The starting design is a nanobody that sits against a Streptomyces ferredoxin, using all three CDR loops and part of its framework.

Target sequence: MPYVITQACLDVMDKSCMEECPADCIYEGDRMLYIQPDECVECGRCEPVCPQISIFHHEDLPAEAEQSQRVNAEFFTLEIAGAEPLGSPGGARKVGRVGRDHPEVGA

Starting nanobody: EVQLVESGGGLVQPGRSLTLSCAASGFTVSTRQMGWYRQAPGKQRELVAAIPLNRTRYADSVKGRFTISRDNAKNSIYLQMNSLRPEDTALYYCAAFSFKEIERYWGQGTQVTVSS

Modelled complex:
């Protein structure tokens, strides 16, 4: 039942949310950030600090952004650009910038 | 075509109030993420207040002094600014974000100047 980052984050990547996340579950792609849904503890600290207002609890997603829940989850389960799926690494800081995006981002 | 038109800026003395208005066309404000931003000379544009859906957010520096609101019948949002300070001097922008088009739209801005 995670929080979800929408494409309001696209090409902005403010990253204040990463600093607030106690589970360190917000990962850096190339053009936006992604929340790992199995690592998210639903604390809500990330949502109010985003100046682009890109983060929502999954129950509050705008209708036109509903795919973002799948996109956040699939960032970790798909082979993207030939790279092995990230899975659930257990911390974004040790992974660093992933540098790639879900194929639907920006499309 | 999306358009945002701000109005209501001006020169005011510290401690006074202003109401900014933003009239939207090309979309319905209740279906979009709406907000007010400001940019002072030499500074980055910063979020002042937002209405993502029915929840409001405020920058810490304006909490208790500014109120954002939405009038669906007039397809507009407003910023009530009370107890204005010289530090509130800035060009104020209305913004909307389209989740369908993945685009952020900006008005031309309205200047607020608080002269001590």
């Amino acid at each position: 039942m995670p929080y979800v980052i929408t494409q309001a984050c696209l090409d902005v990547m403010d990253k204040s949310c990463m600093e607030e996340c106690p589970a360190d579950c917000i990962y850096e792609g190339d053009r936006m950030l992604y929340i790992q849904p199995d690592e998210c503890v639903e604390c809500g600290r990330c949502e109010p600090v985003c100046p682009q207002i890109s983060i929502f609890h999954h129950e509050d997603l705008p209708a036109e952004a509903e795919q973002s829940q799948r996109v956040n989850a699939e960032f970790f389960t798909l082979e993207i650009a030939g790279a092995e799926p990230l899975g659930s690494p257990g911390g974004a800081r040790k992974v660093g910038r992933v540098g790639r995006d879900h194929p639907e981002v920006g499309a | 075509e999306v358009q945002l038109v701000e109005s209501g800026g001006g020169l005011v003395q510290p401690g006074r109030s202003l109401t900014l208005s933003c009239a939207a066309s090309g979309f319905t404000v209740s279906t979009r993420q709406m907000g007010w931003y400001r940019q002072a000379p030499g500074k980055q544009r910063e979020l002042v207040a937002a209405i993502p859906l029915n929840r409001t957010r405020y920058a810490d520096s304006v909490k208790g002094r500014f109120t954002i609101s939405r009038d669906n019948a007039k397809n507009s949002i407003y910023l009530q600014m009370n107890s204005l300070r010289p530090e509130d001097t800035a060009l104020y922008y209305c913004a909307a974000f389209s989740f369908k088009e993945i685009e952020r739209y900006w008005g031309q801005g309205t200047q607020v100047t608080v002269s001590s």

Residues are numbered sequentially along each chain, without an antibody numbering scheme. Binder Q33, L47, A50 and P52 surround I53 on a target loop, while binder R55 and R57 form salt bridges with target E47. In CDR3, F97 rests on target A8, F99 lies across target T6, F56, P62, E64 and A65, and R104 hydrogen-bonds to target Q52. Nothing here is measured in a lab: every structure and outcome is computed.

Design 1. In which direction does R57G push predicted binding?

Prediction: Sharply downward. In CDR2, R57 forms a salt bridge with target E47, hydrogen-bonds to its backbone and leans on target P48 and I53. Glycine removes the whole side chain, and the nanobody can no longer be placed reliably. The starting arrangement appears to depend on this arginine, and the start remains the current lead.

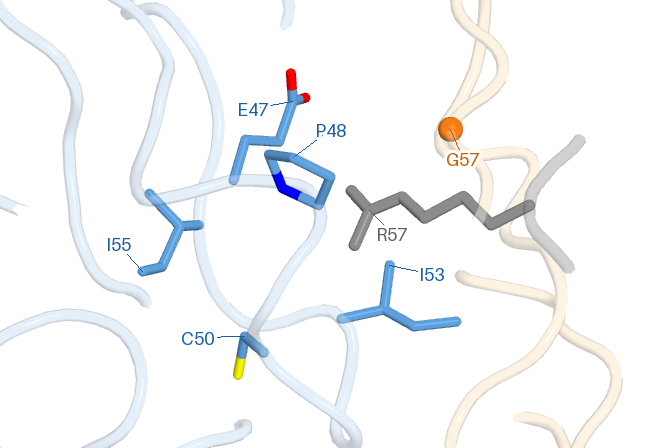
R57G, with the old side chain in gray, the new residue in orange and target E47, P48 and I53 in blue. Only one of the repeated predictions is pictured each time, with dashes for its possible hydrogen bonds; a bond that most other predictions lack is treated as absent in the text.

Design 2. Which way is F97I expected to shift affinity?

Prediction: Downward, by a large margin. Binder F97 lies against A8 in a target helix, and with isoleucine no dependable binding mode emerges. Both side chains are hydrophobic, so the flat shape or reach of the ring probably matters.

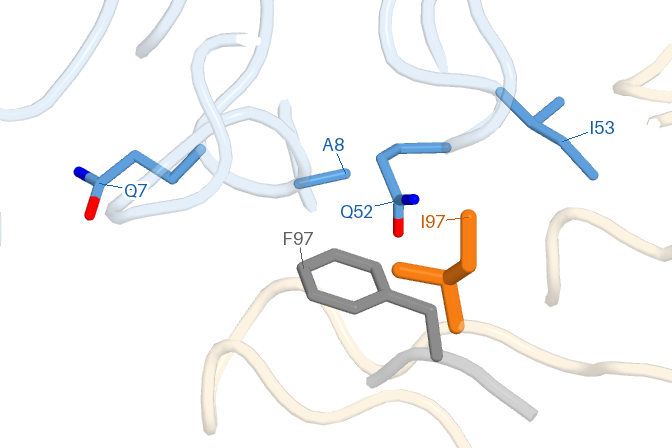
F97I beside target Q7, A8, Q52 and I53.

Design 3. Would R57P/F97M/F99T give a better predicted binder than the current lead?

Prediction: No, a far worse one. The binder gives up R57's salt bridge to target E47, the ring on target A8 and the ring spanning the patch around target P62. Its placement becomes uncertain, and the damage cannot be assigned to any one substitution.

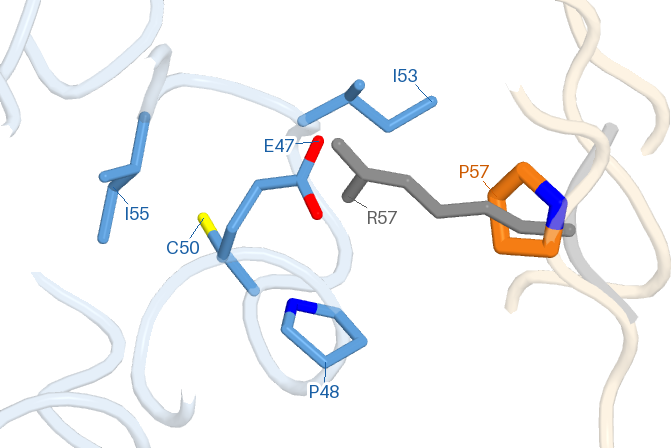
R57P laid onto the earlier design's pose, near target E47, P48 and I53.

Design 4. In which direction does A50V/L53Y/I102Y move modelled binding?

Prediction: Steeply downward. In the current lead, binder A50 touches target I53, binder L53 has no consistent partner, and binder I102 meets target Q7 and L10. Each replacement is larger, and no convincing complex forms. Crowding is plausible, though where it would occur is unclear.

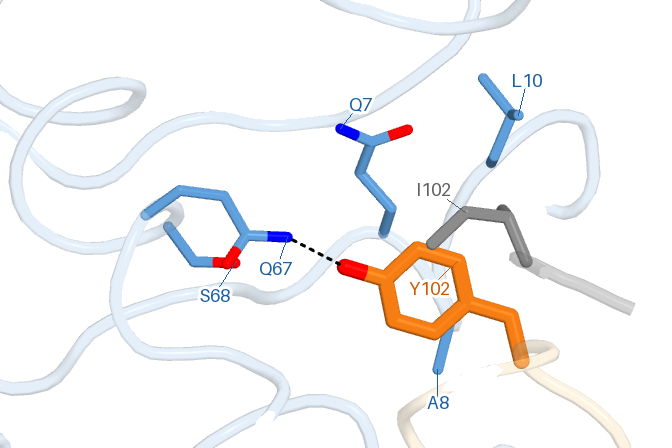
I102Y with target Q7, A8, L10 and Q67.

Design 5. How is F97K expected to shift affinity for the target?

Prediction: Affinity likely drops a long way. A flexible, charged lysine replaces the ring on target A8, leaving the nanobody without a settled position. An alanine's methyl group offers nothing to offset a charge, and the loss of the ring may be costly in itself.

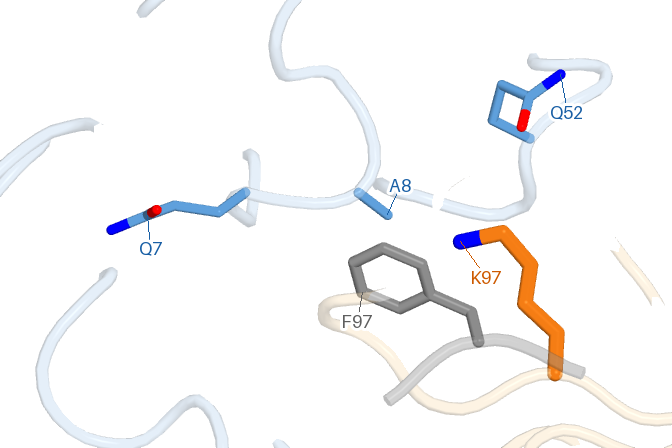
F97K near target Q7, A8 and Q52.

Design 6. Is Q33F predicted to make a better binder?

Prediction: No, a much worse one. Q33 in CDR1 hydrogen-bonds to the backbone of target Q52 and I53 and rests against the latter. Phenylalanine cannot make those bonds and may be too bulky for the space. The resulting complex is too uncertain to tell these explanations apart.

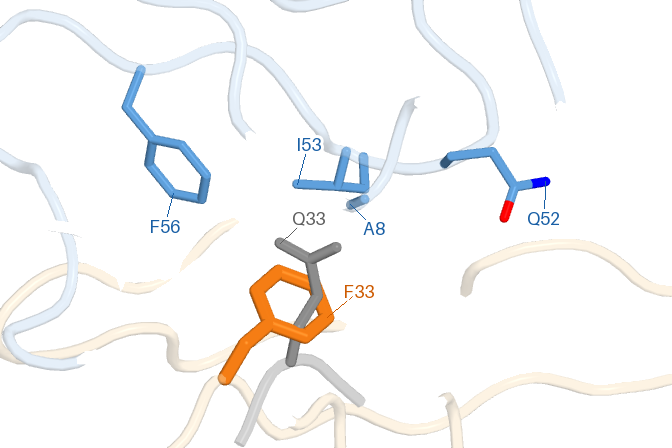
Q33F among target A8, Q52, I53 and F56.

Design 7. Where does F99L push predicted binding?

Prediction: Far downward. Binder F99 spreads over target T6, F56, P62, E64 and A65, and the leucine variant finds no reliable fit. Leucine keeps the hydrophobic character but presumably cannot cover this broad patch as a ring does.

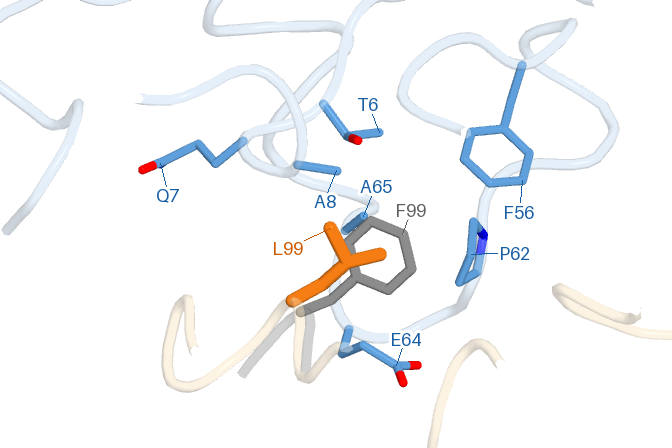
F99L facing target T6, F56, P62, E64 and A65.

Design 8. Predict the direction in which P52L shifts affinity: up, down or neither?

Prediction: Upward; affinity likely rises. Binder P52 in CDR2 touches only target I53, whereas leucine also reaches target F56, plausibly extending the hydrophobic contact. The nanobody shifts as well. Its Y37 trades a hydrogen bond to the backbone of target P51 for one to target Q52, and its R55 gains contact with target I53 as its Q33 lets go of that residue. P52L is carried forward in the current lead.

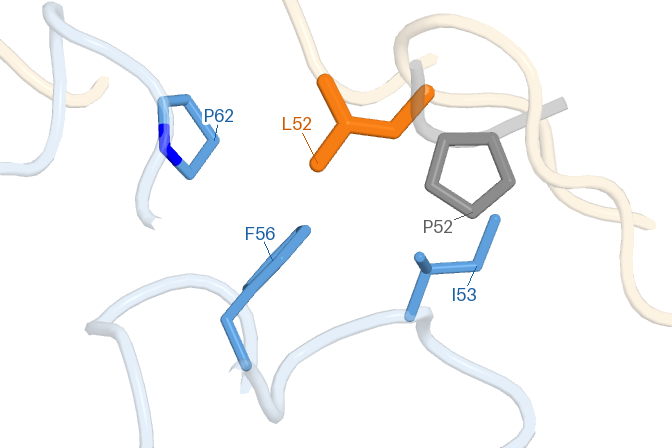
P52L with target I53, F56 and P62.

Design 9. Would adding F99R give a better predicted binder?

Prediction: No, a far weaker one. In the shifted complex, binder F99 contacts target T6, A8, E64 and A65, and its backbone hydrogen-bonds to target Q67. Arginine might seem a natural partner for E64, yet the variant has no trustworthy placement. This patch seems to value a ring over a complementary charge.

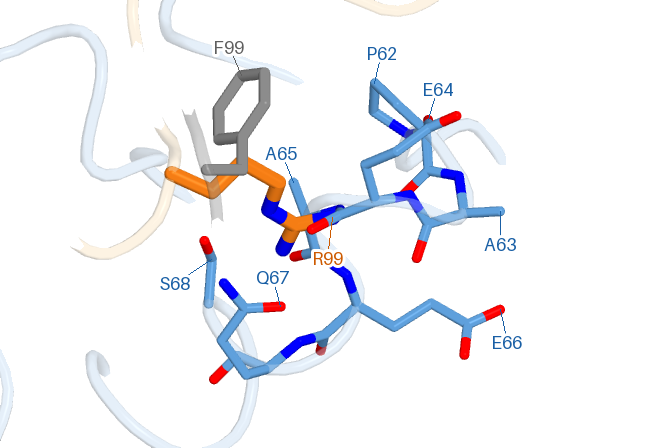
F99R laid onto the earlier design's pose, by target P62, E64, A65 and Q67.

Design 10. In which direction does R104S push computed binding?

Prediction: Strongly downward. Binder R104 now hydrogen-bonds to the backbone of target A8 and L10. Serine can also donate a hydrogen bond but is probably too short to span the gap, and the binding mode becomes ill-defined.

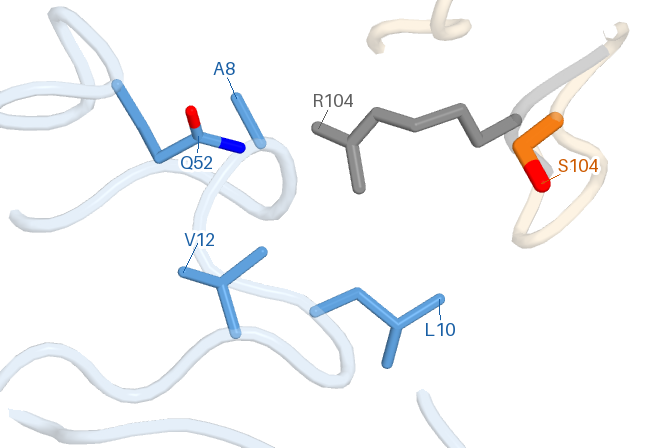
R104S laid onto the earlier design's pose, near target A8, L10, V12 and Q52.

Design 11. Which way is R55W expected to shift affinity?

Prediction: Downward; affinity likely drops. Binder R55 forms a salt bridge with target E47, hydrogen-bonds to the backbone of target I55 and lies along target I53 and F56. Tryptophan keeps the nonpolar contacts but loses the polar ones, suggesting that arginine's charged tip is useful here. A new contact between binder A50 and target Q52 does not compensate.

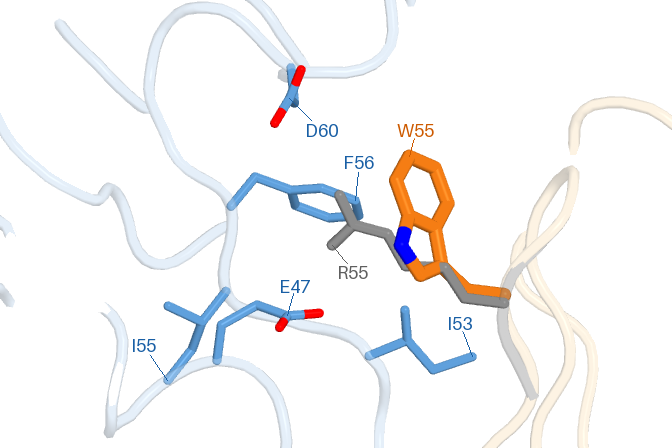
R55W alongside target E47, I53, I55 and F56.

Design 12. Is F97Y predicted to bind better than the current lead?

Prediction: No, it binds worse in the model. Binder F97 touches target Q7, A8 and L10. Tyrosine adds a hydrogen bond to the A8 backbone but loses L10, and binder R104 loses its bond to that same leucine. Keeping the ring seems to preserve the docking, while the hydroxyl apparently disturbs more than it contributes.

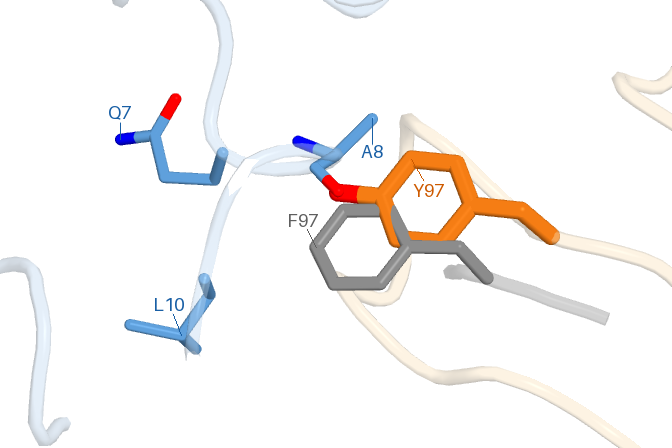
F97Y against target Q7, A8 and L10.

Design 13. In which direction does R104W move predicted binding?

Prediction: Upward. Where arginine bonds to the backbone of target A8 and L10, tryptophan keeps the L10 bond and settles against target A8, V12 and Q52. Its indole offers both a hydrogen-bond donor and a broad surface, which may explain why it fares better than serine. Binder Q33 also regains its bond to the backbone of target I53. The current lead becomes P52L/R104W.

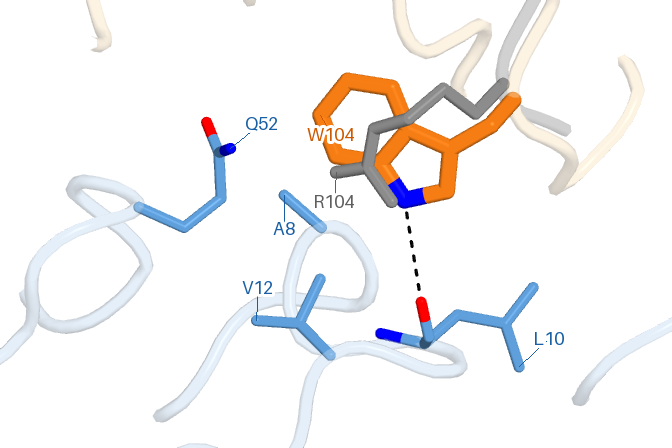
R104W with target A8, L10, V12 and Q52.

Design 14. How is I51L/F97P/E103V expected to shift affinity?

Prediction: Downward, and heavily. Binder I51 and E103 only graze target I53 and L10 respectively, while binder F97 covers target Q7, A8 and L10. The variant cannot be docked with any certainty. Earlier results make the lost ring a suspect, but this design does not isolate it.

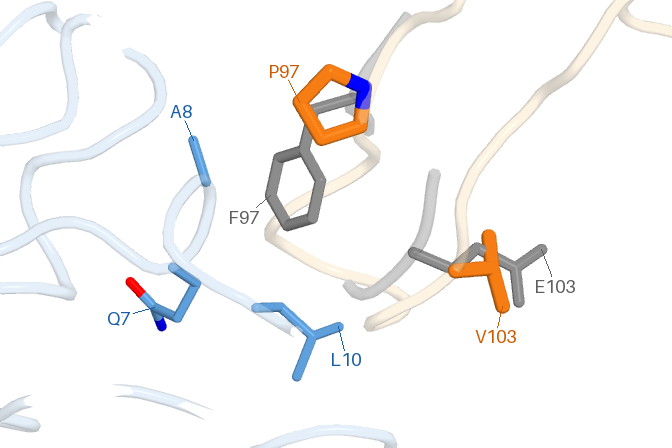
F97P and E103V laid onto the earlier design's pose, beside target Q7, A8 and L10.

Design 15. Would Q33L give a better predicted binder than the current lead?

Prediction: No, a much poorer one. Binder Q33 hydrogen-bonds to target Q52 and to the backbone of Q52 and I53, and it touches target A8. Leucine offers only a nonpolar contact with target I53. Binder A50, F97 and F99 also lose touch with target Q52, L10 and Q7 respectively. In this setting, the hydrogen bonds seem to be surrendered for too little in return.

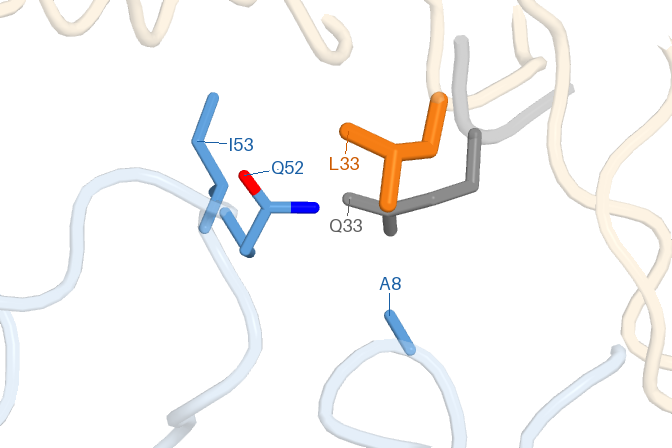
Q33L next to target A8, Q52 and I53.

Design 16. In which direction does Q33L/R57G/W104R push modelled binding?

Prediction: Upward. Binder L33 again exchanges glutamine's hydrogen bonds for contact with target I53. G57 gives up the salt bridge to target E47 and merely brushes target P51 and I53, while the restored R104 bonds to the backbone of target A8 and L10. Elsewhere, binder L47 reaches target V12, F99 reaches target P62 and K100 reaches target E64.

The contacts do not readily explain the gain. Q33L and R57G are each very harmful alone in earlier backgrounds, and W104R undoes an improvement, so their effects appear to depend on the surrounding sequence. The current lead is now Q33L/P52L/R57G relative to the start.

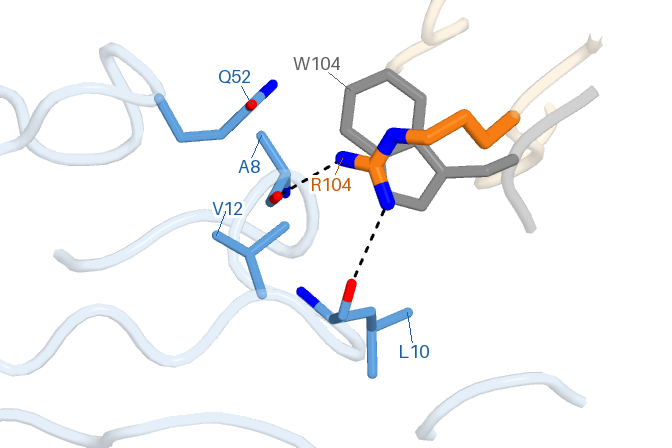
W104R with target A8, L10, V12 and Q52.

Design 17. Which way is Y58F expected to shift affinity?

Prediction: Neither way; affinity is likely about the same. Binder residue 58 only skims target P51, with or without its hydroxyl, which suggests that the group does little at this edge. Binder R55 gains a bond to the backbone of target I55 without evident benefit. The current lead keeps Y58.

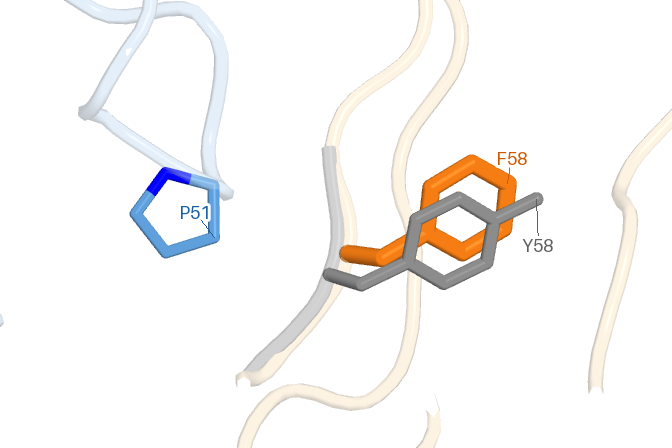
Y58F near target P51.

Design 18. Would L33H/A50N/F99V give a better predicted binder?

Prediction: No, a far worse one. Binder H33 keeps the contact with target I53 and adds a bond to the backbone of target Q52. Binder N50 keeps alanine's contacts and adds bonds to target Q52 and the P51 backbone. Binder V99 holds on to target A65 and bonds through its backbone to target Q67, but loses target T6, P62 and E64, while binder L47 loses target V12. The added hydrogen bonds apparently fail to repay the lost packing, though no single substitution can be blamed.

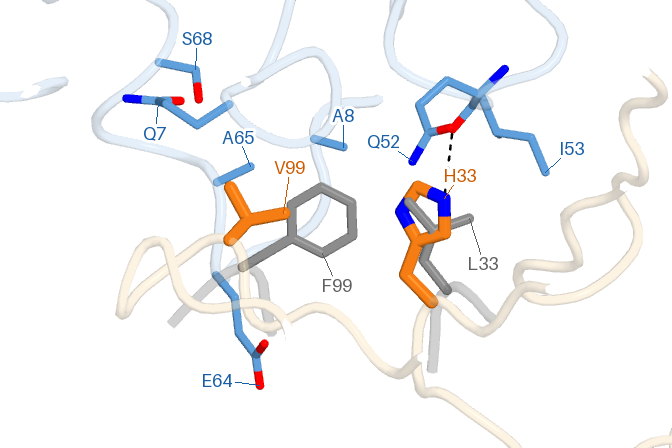
F99V and L33H with target Q52, I53, E64 and A65.

The best design overall is design 16, which carries Q33L/P52L/R57G and is predicted to bind far better than the start, with a confidently modelled interface.

Final nanobody: EVQLVESGGGLVQPGRSLTLSCAASGFTVSTRLMGWYRQAPGKQRELVAAILLNRTGYADSVKGRFTISRDNAKNSIYLQMNSLRPEDTALYYCAAFSFKEIERYWGQGTQVTVSS

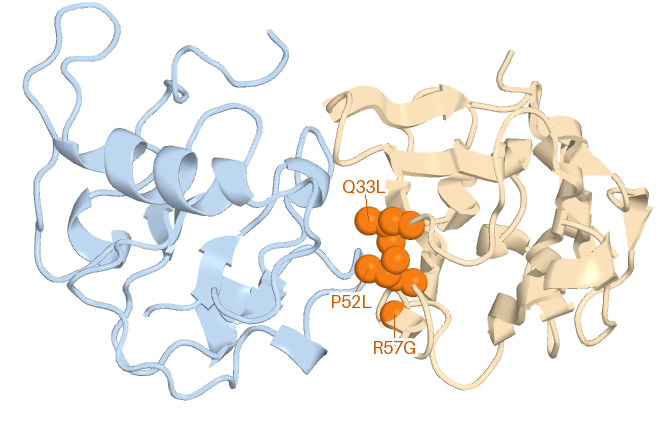
The whole final complex, with the target in pale blue, the binder in pale orange and the side chains that differ from the start as orange spheres.

The predictions favor a binder that surrounds target I53 with small or aliphatic side chains: L33, A50 and L52, the last also reaching target F56. Framework Y37 supplies a hydrogen bond to target Q52, and framework L47 covers target V12, P51 and Q52. At binder position 55, arginine paired with target E47 is preferred to tryptophan.

In CDR3, the predictions favor phenylalanine at 97, against target Q7 and A8, and at 99, across target T6, P62, E64 and A65. Every design that replaces either ring fares worse. Binder position 104 appears to need a long side chain that can donate a hydrogen bond to the target backbone at L10, as both arginine and tryptophan do.

The changes to avoid, on these predictions, are aliphatic or charged replacements for the CDR3 phenylalanines, a hydroxyl on the ring at 97, serine at 104 and phenylalanine at 33. Binder L33 and G57 are favored only as tested together, alongside L52 and R104, so neither should be assumed to help alone. Extra hydrogen bonds are no assurance of better predicted binding when packing is lost along the way.